Reading a nanobody interface on the lectin SML

A phenylalanine sits on a strand of SML, the L-rhamnose-binding lectin of Scomberomorus niphonius, offering a flat, oily ring for a binder to lean on. Here we follow a nanobody against that site, comparing each candidate with the reference, the best design so far. Every structure and every shift in binding comes from computation, not from measurement.

The target: AVPTETTTTCDGNHVHRLSCDIGVISVQTALYGREDSETCIEGKSLQQISNTECSLLGAVDVLKSRCDGKKVCELSTNIFRPSDPCSDTYKYLQTKYNCFPAIYLVTCEHSVAHLHCDVGQVISVYNADYGRNDHTTCSYERVPSQIQNRDCSNPTSKVAESCSGKNNCTIEASNLVFGDPCVGIYKYLEVAYVCQYPSIV

The starting nanobody: QVQLQESGGGLVQAGGSLRLSCAASGYDFIYLIMGWYRQAPGKEREFVAAIIFSTTTNYADSVKGRFTISRDNAKNTVYLQMNSLKPEDTAVYYCAARDLFGPDETLYWGQGTQVTVSS

Numbering runs straight along each chain, with no antibody scheme. The phenylalanine is the target's F100, and all mutations are in the binder.

The first candidate combines I30->T in CDR1 with F53->L and N58->W in CDR2. I30 rests on the target's Y126, F53 covers its F100, S124, V125, Y126 and V194, and N58 has no steady partner. The predicted interaction benefits greatly, and this becomes the reference. T30 meets target F100, L53 keeps F100, S124 and Y126, and W58 reaches P198. Binder D28, Y31 and I52 also gain hydrogen bonds, suggesting better seating overall, though no single mutation can take the credit.

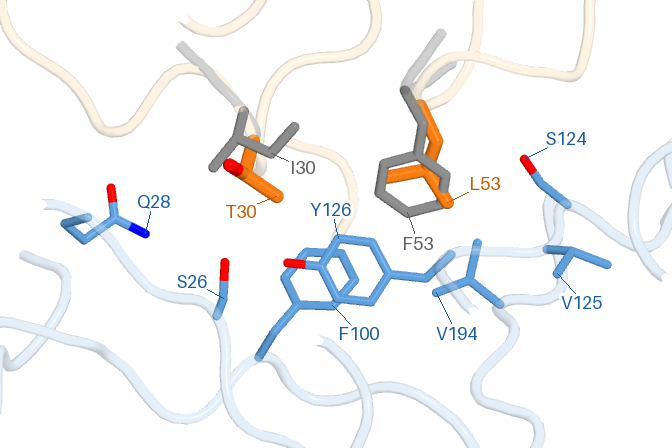
F53->L and I30->T near target F100, S124 and Y126, with old side chains gray, new ones orange and the target blue. In every panel, a dashed line is a polar contact in that particular model; the text follows the consensus of the predictions, so the two can differ.

Next come T56->Q in CDR2 and R98->M and F101->W in CDR3. T56 and R98 hydrogen-bond to target S124 and Q196 respectively, while F101 lies against target F100, P101 and V194. This candidate is flagged as far looser in predicted binding. It has no reliable pose, so lost polar bonds and added bulk are only possible explanations.

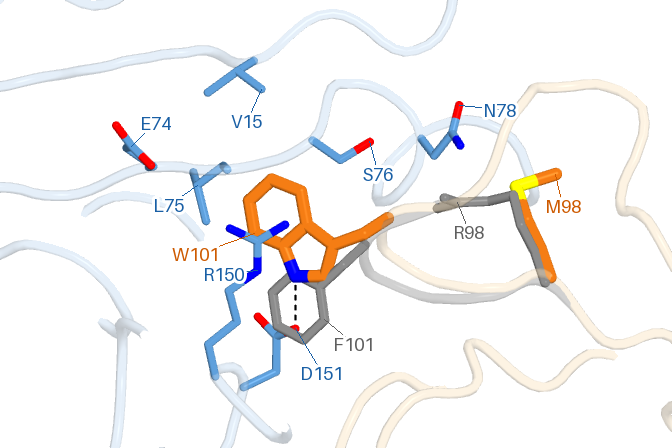
F101->W and R98->M near target E74, L75 and R150, with the reference overlaid on the new pose.

Another candidate makes L53->S, L100->Q and D104->L. Both leucines touch target F100, L100 in CDR3 also bonds through its backbone to target Q196, and D104 grazes target I200. Judged against the reference, the set confers much weaker predicted binding. No convincing complex emerges, perhaps because polar side chains make poor cover for the phenylalanine.

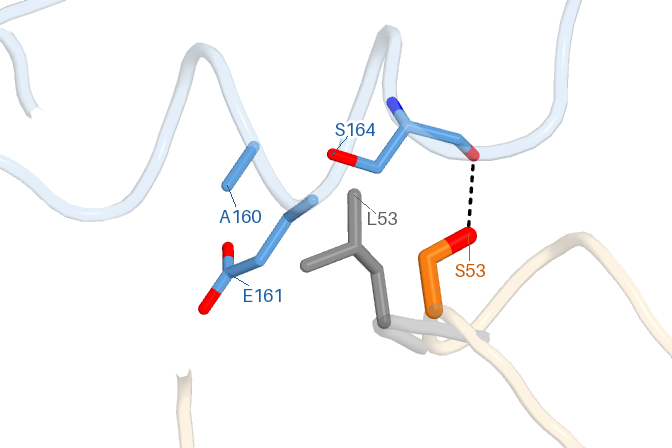
L53->S near target A160, E161 and S164, with the reference overlaid on the new pose.

A50->N, W58->M and R98->W alter a CDR2 alanine with no steady contact, the tryptophan on target P198 and the arginine bonded to target Q196. If these are made, the nanobody is expected to bind far worse. Its placement is too uncertain for contacts to explain why.

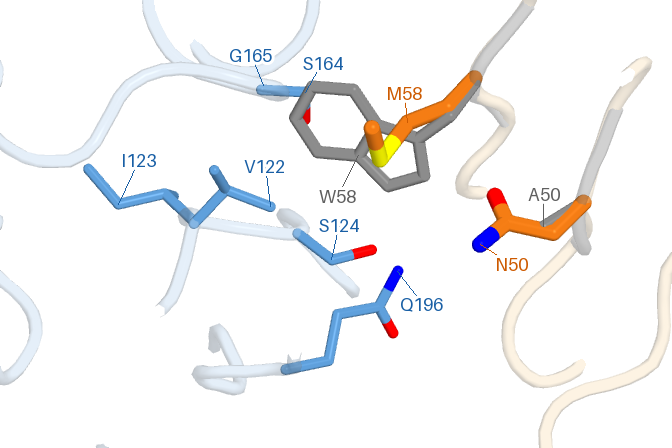
W58->M and A50->N near target S124, S164 and Q196, with the reference overlaid on the new pose.

T30->I, I33->K and W58->D replace residues resting on target F100, Q196 and P198 respectively. The modelled interaction benefits, and all three carry forward. I30 spans target F100 and Y126, and D58 keeps P198 while bonding to S199. K33, in CDR1, lies along target I200 and bonds to the backbone of Y197 and S199. Lysine plausibly suits this tail of the target because its long chain can deliver an amine to backbone carbonyls, but its contribution is not isolated.

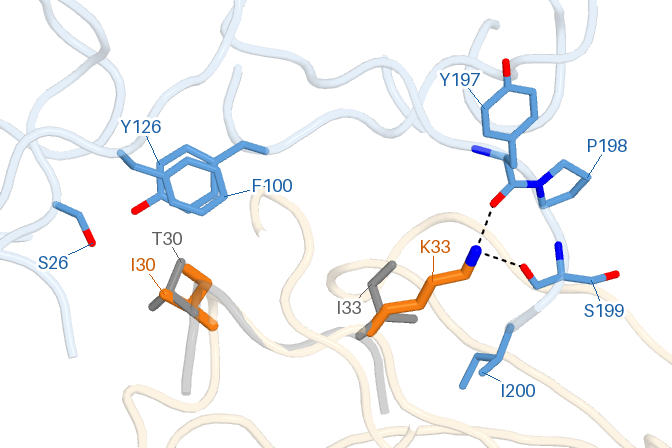
I33->K and T30->I with target F100, Y126, Y197, S199 and I200.

Now take Y31->F, K33->V and D58->K. Y31 in CDR1 touches target V2, F100 and P101 and bonds to N98, while K33 and D58 hold the tail. The prediction flags this trio as far looser than the reference. F31 keeps the packing without the bond, V33 and K58 meet only target V201, and binder I52 loses target S124. The missing hydrogen bonds likely outweigh a few contacts gained elsewhere.

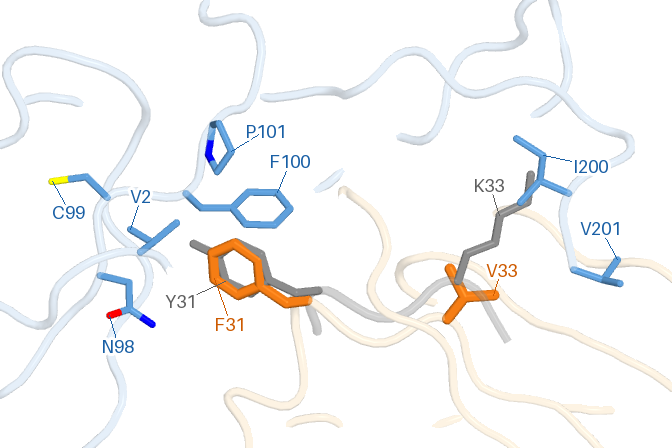
Y31->F and K33->V with target N98, F100, I200 and V201.

A50->Y, D58->E and R98->K all face the target's tail, where A50 touches I200, D58 meets P198 and S199, and R98 rests on V201. Judged against the reference, they confer about the same predicted binding and are not kept. Y50 and K98 bond to the backbone of target P198 and I200 respectively, but E58 loses contact and binder Y31 loses its bond to target N98. Gains and losses may cancel.

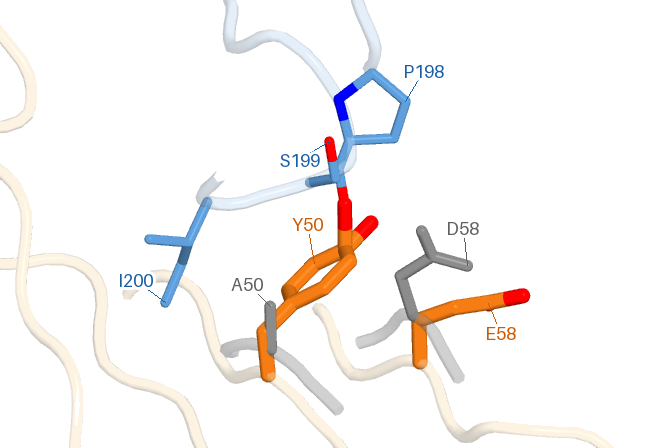
A50->Y and D58->E beside target P198, S199 and I200.

D58->N alone removes the charge from the residue touching target P198 and bonding to S199. With this mutation, the nanobody is expected to bind slightly better, and it becomes the reference. N58 only brushes those two residues, so contacts do not explain the gain. A neutral amide may cost less to pull partly out of water.

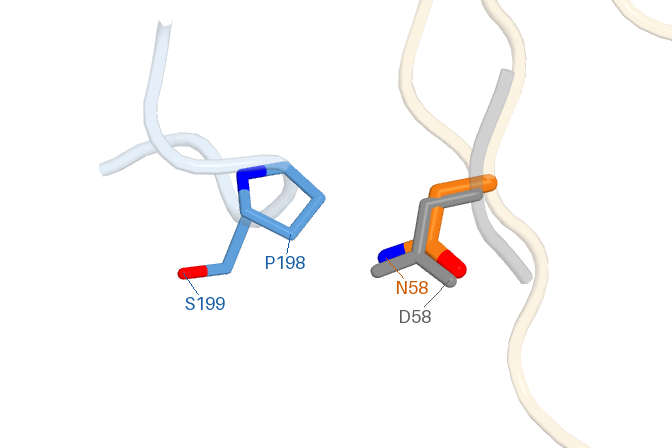
D58->N beside target P198 and S199.

Y31->F alone removes the hydroxyl from the tyrosine that bonds to target N98. The predicted interaction probably suffers. The ring still touches target V2, N98, F100 and P101, but the bond is gone, as are those from binder K33 and T56 to the target's backbone. The hydroxyl may help keep the loops aligned.

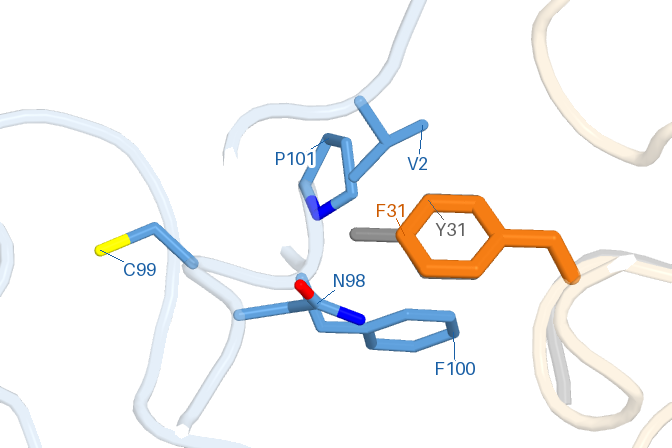
Y31->F among target V2, N98, F100 and P101.

Y27->V in CDR1 comes with A97->L and L107->M in CDR3. Y27 grazes target V2, A97 has no steady partner, and L107 sits on target V201. This set is flagged as much looser in the model. V27 loses contact, L97 and M107 reach target I200, and binder I30, Y31 and K33 each give up an interaction. Mutations at the margin may thus unsettle CDR1.

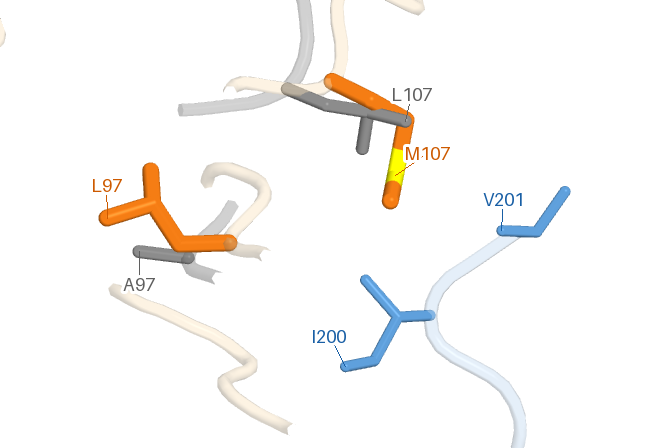
L107->M and A97->L beside target I200 and V201.

Next are A50->F, T56->Q and L100->N. A50 touches target I200, T56 bonds to target I123 and S124, and L100 contacts target F100 and Q196. Against the reference, they confer sharply diminished predicted binding. There is no dependable pose to inspect, though crowding in CDR2 and the loss of an oily leucine could both contribute.

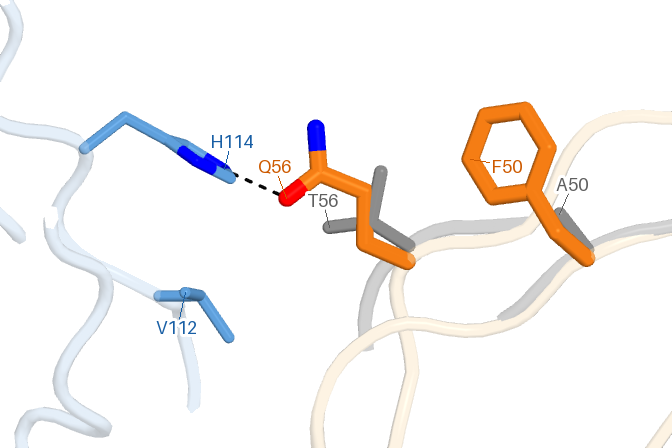
T56->Q and A50->F near target V112 and H114, with the reference overlaid on the new pose.

Y31->S, K33->N and T55->F each replace a hydrogen-bonding residue. On the target, Y31 bonds to N98, K33 to Q196 and Y197, and CDR2's T55 to S124, V125 and S164. If these are made, binding is expected to be far worse. The nanobody finds no clear position, possibly because serine and asparagine fall short and phenylalanine lacks threonine's hydroxyl.

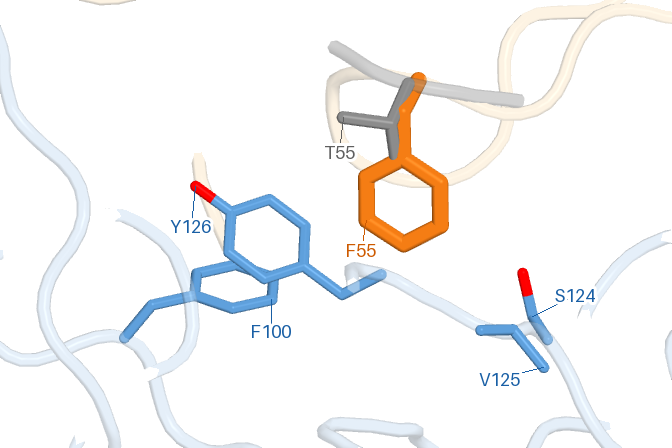
T55->F near target S124, V125 and Y126, with the reference overlaid on the new pose.

K33->F, L53->F and L100->I change the lysine on the target's tail and both leucines on target F100. The computed interaction suffers heavily, and the pose is unreliable. Since the starting design accommodates F53, the lost amine or isoleucine's different branching may matter more, but the effects cannot be separated.

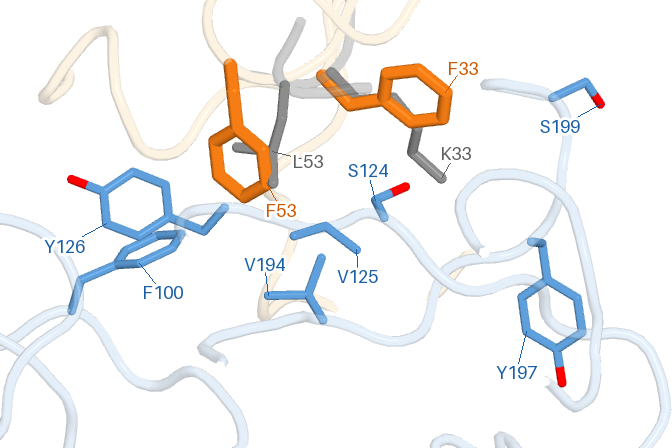
L53->F and K33->F with target F100, Y126, Y197 and S199.

T56->Q on its own lengthens the residue that bonds to target S124 and the backbone of I123. It is flagged as far looser in predicted binding. Q56 keeps only the S124 bond, while binder Y31 and I52 lose hydrogen bonds and K33 leaves target I200. Glutamine seems too long here and may shift the whole binder, which fits the other candidates containing it.

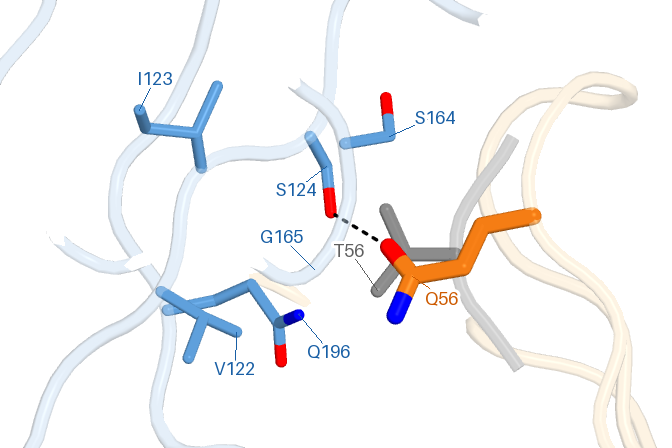
T56->Q with target I123, S124 and S164.

The best design overall is the reference established by D58->N. Positions 30 and 58 have returned to their starting residues, so it differs from the start only by I33->K and F53->L. It is predicted to bind far better than the start, with moderate confidence in the modelled interface.

The final nanobody: QVQLQESGGGLVQAGGSLRLSCAASGYDFIYLKMGWYRQAPGKEREFVAAIILSTTTNYADSVKGRFTISRDNAKNTVYLQMNSLKPEDTAVYYCAARDLFGPDETLYWGQGTQVTVSS

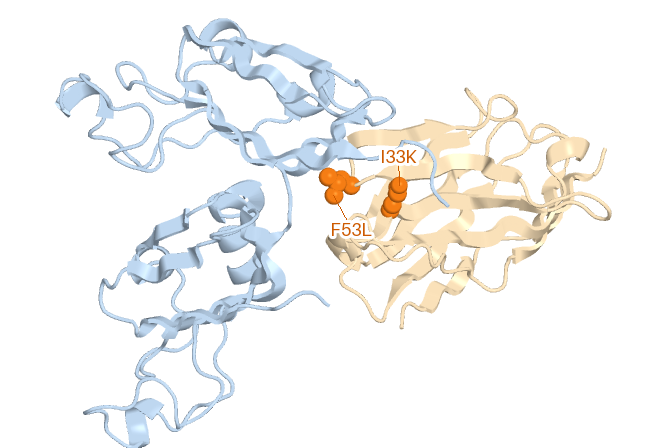
The whole complex, with the target pale blue, the binder pale orange and the side chains from I33->K and F53->L as orange spheres.

So what does SML want? The predictions favor hydrophobic cover for its F100, supplied by binder I30, Y31, L53, L100 and F101, probably with Y31's hydroxyl kept for target N98. Around target S124 they favor the short hydroxyl side chains of binder T55 and T56, with the clearest evidence for T56. Along target Q196 to I200 they favor a long hydrogen-bond donor, lysine, at binder position 33, and slightly prefer asparagine to aspartate at 58. They argue against glutamine at 56 and, from combined mutations only, against replacing K33, putting a ring at 55 or making the leucines at 53 and 100 polar.